Designing a nanobody against an ArsR family regulator

A tryptophan on a strand of the target offers its broad aromatic ring to a binder, beside a methionine-bearing loop and helices that mix oily and charged side chains. The target is an ArsR family transcriptional regulator, and the binder is a nanobody. Every structure and outcome here is a computed prediction, untested by experiment.

Target sequence: MEKEVKVLKALAHPIRLKIIKKLSHGELCVCKLSEDVEFTQSNLSQHLRILKDAEILKARKEGMWTYYSITNNKILDIISMIENLK

Starting nanobody: DVQLVESGGGSVQAGGSLRLSCAASGRTFSNLVMAWFRQAPGKEREFVVAISVDDGETSYADSVKGRFTISVDNAKDTVYLQMNSLKPEDTAVYYCAAMELGGDPLTIFDYWGLGTQVTVSS

The two are predicted to dock like this:
Amino acid sequence: MEKEVKVLKALAHPIRLKIIKKLSHGELCVCKLSEDVEFTQSNLSQHLRILKDAEILKARKEGMWTYYSITNNKILDIISMIENLK
Amino acid sequence: DVQLVESGGGSVQAGGSLRLSCAASGRTFSNLVMAWFRQAPGKEREFVVAISVDDGETSYADSVKGRFTISVDNAKDTVYLQMNSLKPEDTAVYYCAAMELGGDPLTIFDYWGLGTQVTVSS
Repeated sequence: MEKEVKVLKALAHPIRLKIIKKLSHGELCVCKLSEDVEFTQSNLSQHLRILKDAEILKARKEGMWTYYSITNNKILDIISMIENLK
Repeated sequence: DVQLVESGGGSVQAGGSLRLSCAASGRTFSNLVMAWFRQAPGKEREFVVAISVDDGETSYADSVKGRFTISVDNAKDTVYLQMNSLKPEDTAVYYCAAMELGGDPLTIFDYWGLGTQVTVSS
């Protein structure tokens, strides 16, 4: 039950939903995530930590960059189902 | 904190060159990844180039490879962006940015300059 709550809490933020949607087509480096001004003005490092701690995202380092990707694409299905509740 | 001041912007004809500078202060320069981003009116901000000051590793956006070169002057805590073969599409405000490499693997670009305008006329 604690894992499910942690995932739901991690999804409950508009910036974190936007980050997940940006990653829906594959991994991105921090360089590409920093192109979004809304992300860089909203404490991106904390949002990425929350998503990583909930195991929604995973990270790998290559050279100077950290790359982020979705751990399990079922999270996108969950988000889509929430959007369709209306 | 890191303070970033850009300079060197201006107007130039297509095919011309400009050199941008970004002076950093407030933190150990060798611990920084320094980068340039740019934003044209009505467009999303775009990554241009970065350099790890410590080891000189660079990363260039495909749109500028072969035309732009980033370099470092450690004596002045300054990075330069040499922009050659400029095109009207390069017209934008250019922002210097920095991230401080530390023990935290979630480091992001926290420090941003105010920007310098580059205008390339056809």

Residues are numbered sequentially along each chain, without an antibody numbering scheme, and every mutation is in the binder.

At the start, the target's Trp65 is surrounded by the binder's framework Phe47, CDR2 residues Ala50 and Ser59, and CDR3 residues Met99 and Phe109. More of CDR3 lies along the target's helix from Leu44 to Arg49. The starting design is our first running best.

What happens if we change methionine 99 to phenylalanine and leucine 106 to glutamine, both in CDR3? Predicted affinity is about the same, so the running best stands. Phe99 keeps the target's Trp65 but loses Val30. Gln106 gives up packing against the target's Leu48 and Tyr68, stays against Arg49 and gains a backbone hydrogen bond to Tyr68, which may offset the loss.

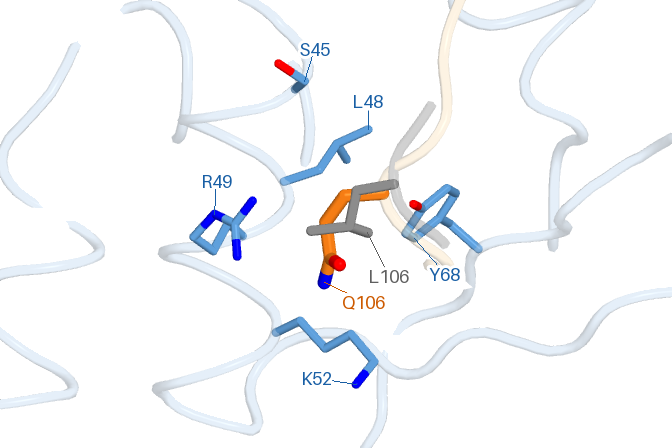
Leucine 106 to glutamine, with the old side chain in gray, the new in orange, and target residues including Leu48, Arg49 and Tyr68 in blue. These views use one predicted model apiece and draw its polar contacts as dashes; the text follows the consensus of the predictions, so the two can differ.

How about aspartate 104 to arginine with isoleucine 108 to leucine, again in CDR3? Expected affinity hardly moves, and neither mutation is kept. Position 104 loses its salt bridge to the target's Arg49, while Leu108 retains the target's Val30, Leu44 and Ser45 and adds Leu48. Either the bridge is worth little or the extra packing compensates.

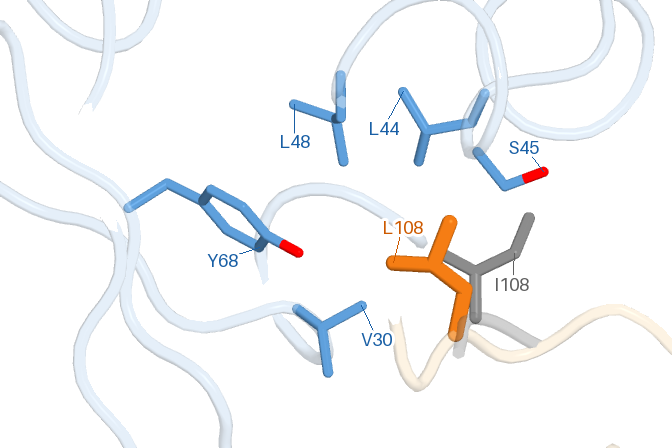
Isoleucine 108 to leucine, near the target's Val30, Leu44, Ser45 and Leu48.

Suppose we change aspartate 104 to tyrosine and phenylalanine 109 to asparagine? This mutant is a poorer predicted binder and is dropped. The salt bridge goes again, and the small, polar Asn109 leaves the target's Trp65 to hydrogen-bond with Asn43. The pose shifts, making some new contacts but pulling the binder's Leu106 off the target's Leu48 and Arg49. Since the previous mutant tolerated losing the bridge, suspicion falls on the missing ring.

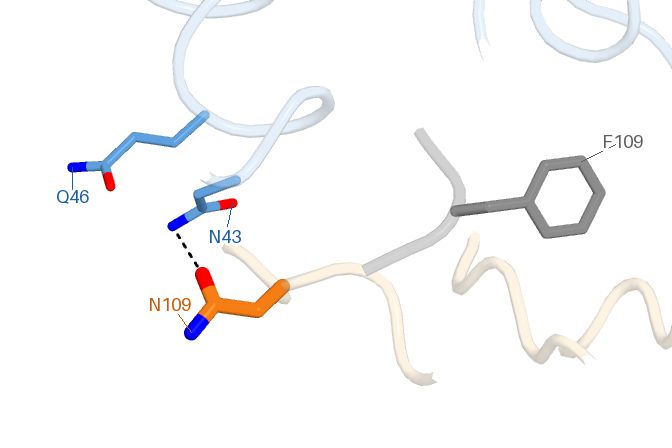
Phenylalanine 109 to asparagine near the target's Asn43 and Gln46, with the old binder laid onto the new pose.

What do leucine 106 to isoleucine and threonine 107 to arginine do to CDR3? The pair is expected to enhance affinity, and it becomes the running best. Ile106 stays against the target's Leu48 and Arg49 and trades Tyr68 for Ser45, perhaps fitting the helix better. Thr107 only grazed the target's Val30, whereas Arg107 sits near the target's Lys61. Like charges normally repel, so that contact does not explain the gain, and neither mutation can claim it alone.

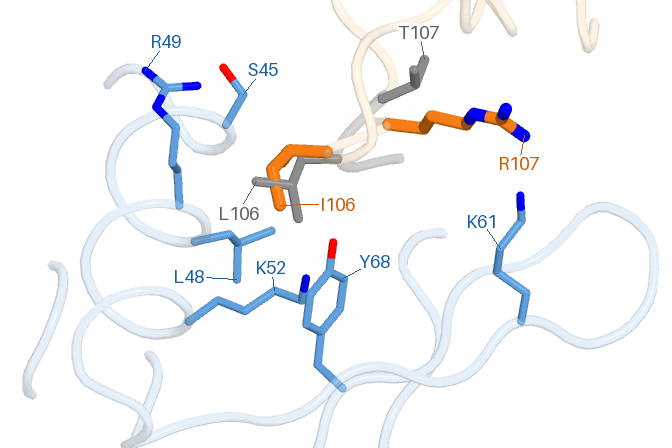
Leucine 106 to isoleucine and threonine 107 to arginine, with the target's Ser45, Leu48, Arg49 and Lys61.

What follows from valine 33 to asparagine in CDR1 and serine 52 to tryptophan in CDR2? They are expected to reduce affinity sharply and are discarded. Val33 rested against the target's Met64, which the binder's Ser52 just brushed. The mutant has no reliable pose, so we can only guess that a polar amide suits methionine poorly or that tryptophan crowds it.

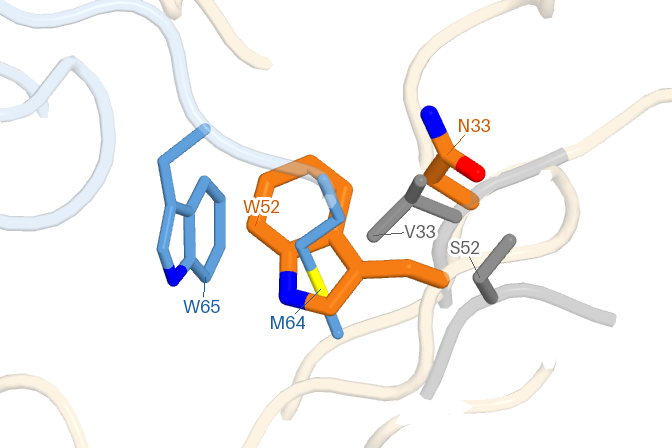
Serine 52 to tryptophan and valine 33 to asparagine, laid onto the earlier pose beside the target's Met64 and Trp65.

And alanine 50 to threonine with phenylalanine 109 to valine? The result is a far poorer predicted binder, and we leave it. Both original side chains touched the target's Trp65, and the model now cannot place the binder with confidence. Adding bulk at one position while removing a ring at the other plausibly spoils the fit around the tryptophan.

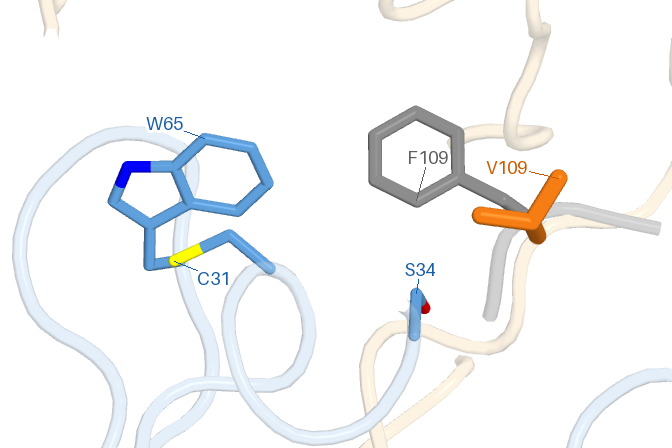
Phenylalanine 109 to valine, laid onto the earlier pose near the target's Cys31, Ser34 and Trp65.

How does the binder take arginine 107 to tryptophan and phenylalanine 109 to tyrosine? Predicted affinity falls steeply, so the running best holds. Arg107 lay by the target's Lys61 and Phe109 against Trp65, but no dependable pose emerges for their replacements. Although the like-charge pairing is removed, a bulky ring and an added hydroxyl may be hard to accommodate.

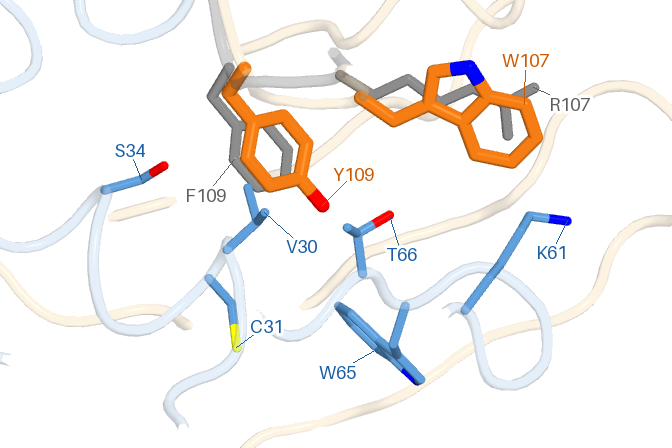
Arginine 107 to tryptophan and phenylalanine 109 to tyrosine, with the target's Val30, Lys61, Trp65 and Thr66.

What if alanine 50 to serine accompanies phenylalanine 109 to valine? This too is a much poorer predicted binder and is set aside. Two contacts with the target's Trp65 are again altered, and the pose is again uncertain. Serine is smaller than threonine yet brings no rescue, which points toward the shared valine, though a hydroxyl at position 50 could also be unwelcome.

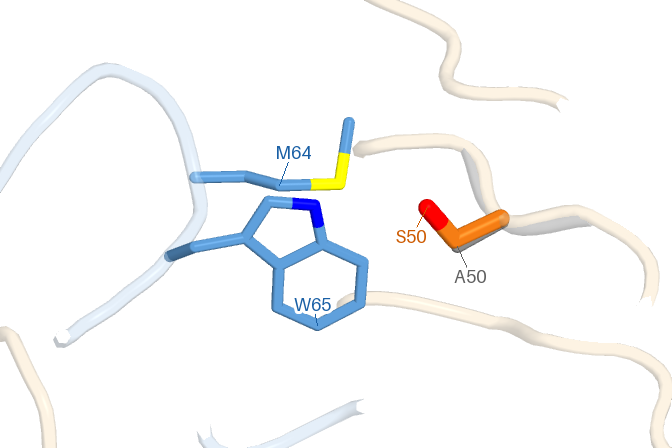
Alanine 50 to serine, laid onto the earlier pose by the target's Met64 and Trp65.

Where do isoleucine 106 to leucine and phenylalanine 109 to glycine lead? They are expected to reduce affinity greatly, and neither stays. Gly109 has no side chain to offer the target's Trp65 and only skims Thr40. Leu106 leaves the target's Leu48 and Arg49 for Val30 and a backbone hydrogen bond to Ser45. Leucine sat well here at the start, so the glycine has probably unsettled the loop.

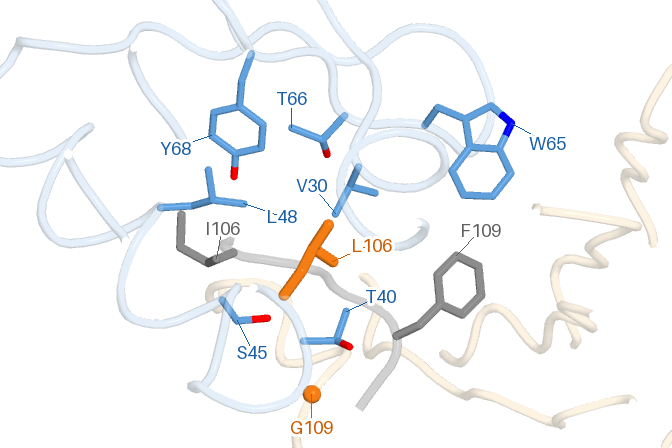
Isoleucine 106 to leucine and phenylalanine 109 to glycine, with the target's Val30, Thr40, Ser45, Leu48 and Trp65.

What comes of serine 52 to isoleucine and, in CDR3, proline 105 to phenylalanine? The mutant is a poorer predicted binder and goes no further. Ile52 now presses against the target's Met64, as does the binder's Ser59, but Val33 loses that contact. Neither Pro105 nor Phe105 touches the target steadily, so any cost there may come from losing proline's restraint on the loop.

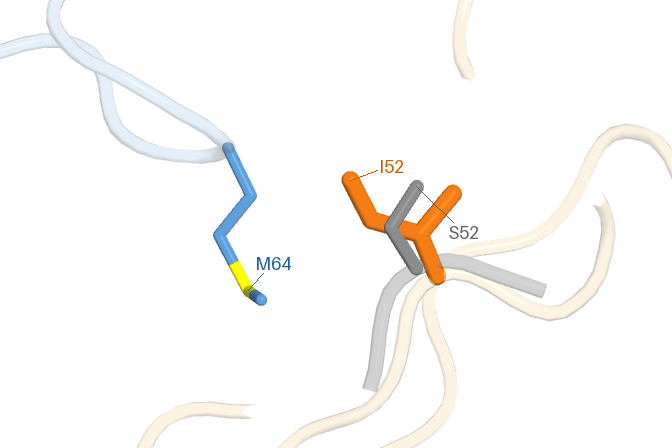
Serine 52 to isoleucine, beside the target's Met64.

Now, what of glycine 102 to serine and isoleucine 108 to valine in CDR3? Together they are expected to enhance affinity, giving a new running best. Position 102 makes no lasting target contact either way, and Val108 keeps the target's Val30, Leu44 and Ser45. The gains appear nearby: the binder's Pro105 and Ile106 reach the target's Lys52, and Arg107 forms a backbone hydrogen bond to the target's Tyr68. A less flexible backbone, a smaller side chain, or both may let the loop settle.

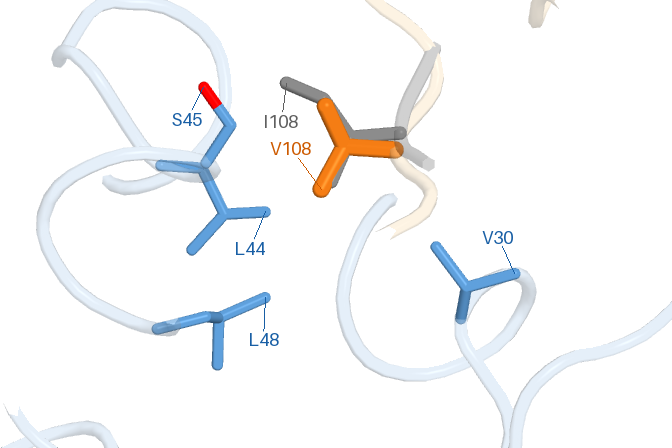
Isoleucine 108 to valine, with the target's Val30, Leu44, Ser45 and Leu48.

How do methionine 99 to lysine and valine 108 to glycine fare? They make a far poorer predicted binder and are not retained. Lys99 still lies against the target's Val30 and Trp65 and adds a hydrogen bond to the Met64 backbone, but it brings charge into oily surroundings. Gly108 swaps its packing for a backbone hydrogen bond to the target's Ser45. Further backbone bonds form to the target's Thr66 and Tyr68, apparently without repaying these costs.

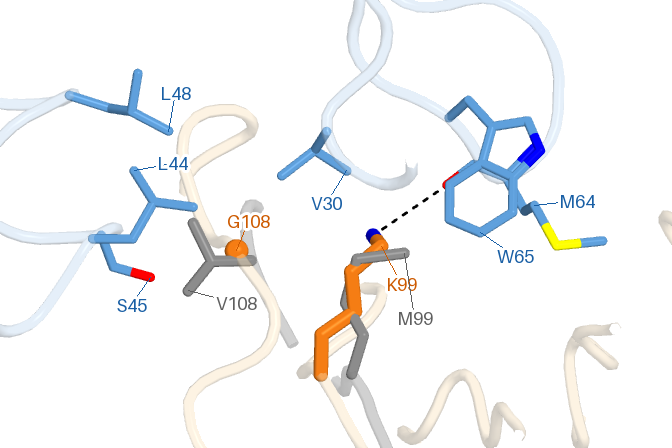
Methionine 99 to lysine and valine 108 to glycine, with the target's Val30, Leu44, Ser45, Met64 and Trp65.

What about valine 33 to proline with aspartate 104 to glutamate? Expected affinity drops a long way, and the running best remains. Glu104 preserves the salt bridge to the target's Arg49, but Pro33 lets go of the target's Met64, and the binder's Met99 loses the target's Val30. Proline, which can distort a backbone, is the likelier cause.

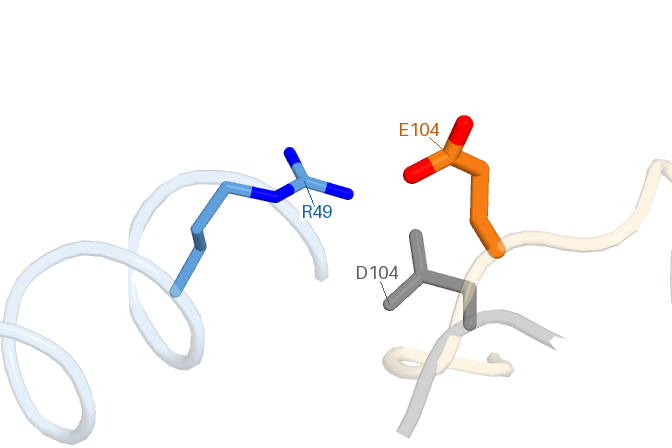
Aspartate 104 to glutamate, with the target's Arg49.

What happens with threonine 58 to isoleucine in CDR2 and phenylalanine 109 to proline? The pair is expected to reduce affinity heavily and is passed over. Position 58 scarcely meets the target's Met64 before or after. Pro109 leaves the target's Trp65 for Ser34, and CDR3 loses its hold on Val30 and Lys52. New contacts from the binder's Glu57 to the target's Gly63 and Met64 seem a poor exchange.

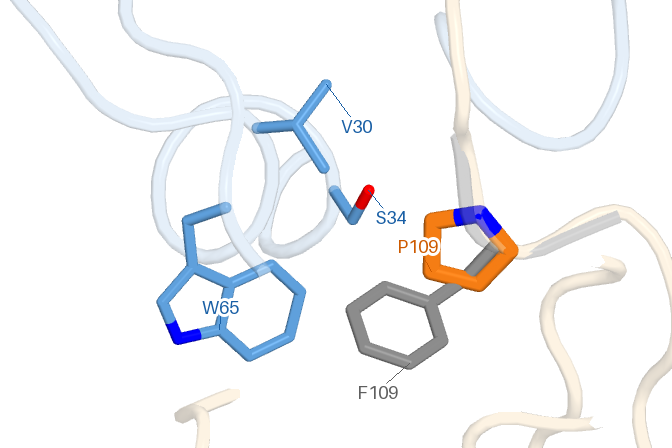
Phenylalanine 109 to proline, near the target's Val30, Ser34 and Trp65.

And if aspartate 104 to glutamate is paired with phenylalanine 109 to tyrosine? We get a poorer predicted binder, which is not kept. Glu104 trades the bridge to the target's Arg49 for a backbone hydrogen bond to Lys61. Tyr109 leaves the target's Trp65 and only brushes Val30, Cys31 and Ser34. The binder's Phe47 and Met99 lose Trp65 too, despite new contacts from Ile106 and Arg107, suggesting that even one hydroxyl can upset this cluster.

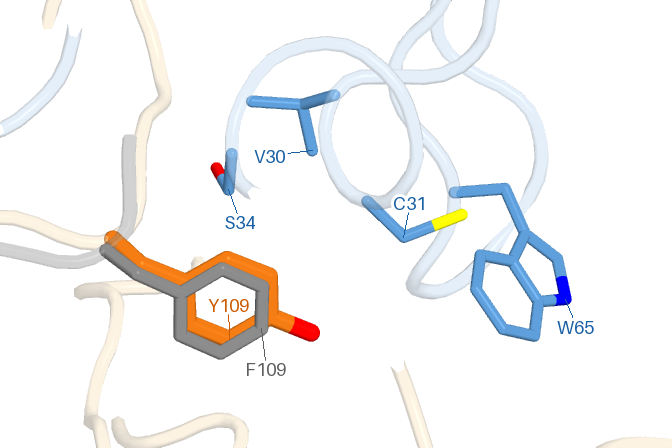
Phenylalanine 109 to tyrosine, with the target's Val30, Cys31, Ser34 and Trp65.

What do we get from glutamate 57 to aspartate in CDR2 and isoleucine 106 to threonine? Predicted affinity is essentially unchanged, so the running best stays. Asp57 still rests on the target's Met64. Thr106 loses the target's Lys52 but keeps Leu48 and Arg49, hydrogen-bonding to Arg49 and, through its backbone, to Ser45 and Tyr68. Polar contacts seem able to replace some packing here.

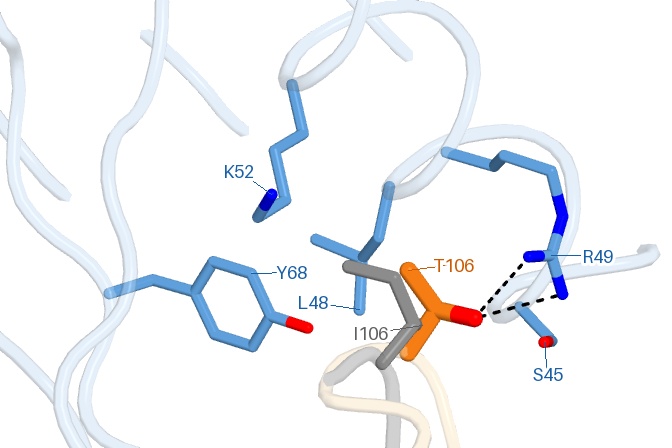
Isoleucine 106 to threonine, with the target's Ser45, Leu48, Arg49, Lys52 and Tyr68.

The best design overall carries glycine 102 to serine, leucine 106 to isoleucine, threonine 107 to arginine and isoleucine 108 to valine, all in CDR3. It is a far better predicted binder than the start, with a confidently modelled interface.

Final nanobody: DVQLVESGGGSVQAGGSLRLSCAASGRTFSNLVMAWFRQAPGKEREFVVAISVDDGETSYADSVKGRFTISVDNAKDTVYLQMNSLKPEDTAVYYCAAMELSGDPIRVFDYWGLGTQVTVSS

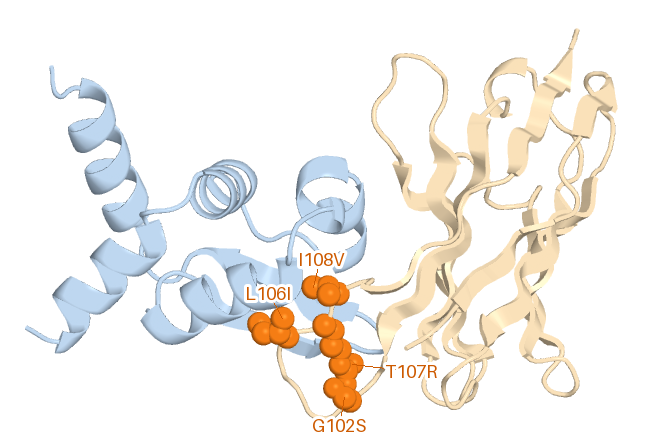
The final complex, with the target in pale blue, the binder in pale orange and side chains that differ from the start as orange spheres.

So what does this target want? The predictions favor a close, largely nonpolar fit around its Trp65, supplied by the binder's Phe47, Ala50, Met99 and Phe109. Every mutant that replaces Phe109 is predicted to be poorer, although each carries a second mutation. The binder's Val33 covers the target's Met64, while framework residues Phe37, Arg45 and Trp112, never varied, meet the target between Ser34 and Thr40.

Along the target's helices, the predictions favor an aliphatic side chain at binder position 108 and isoleucine at 106, where polar residues are also tolerated. Ser102 and Arg107 belong to the favored combination, though their separate contributions are unknown, and Asp104's salt bridge appears negotiable. The models argue against glycine at 108 or 109, charge at 99, asparagine or proline at 33, bulk at 52, and hydrogen bonds bought by giving up packing on the target's Trp65.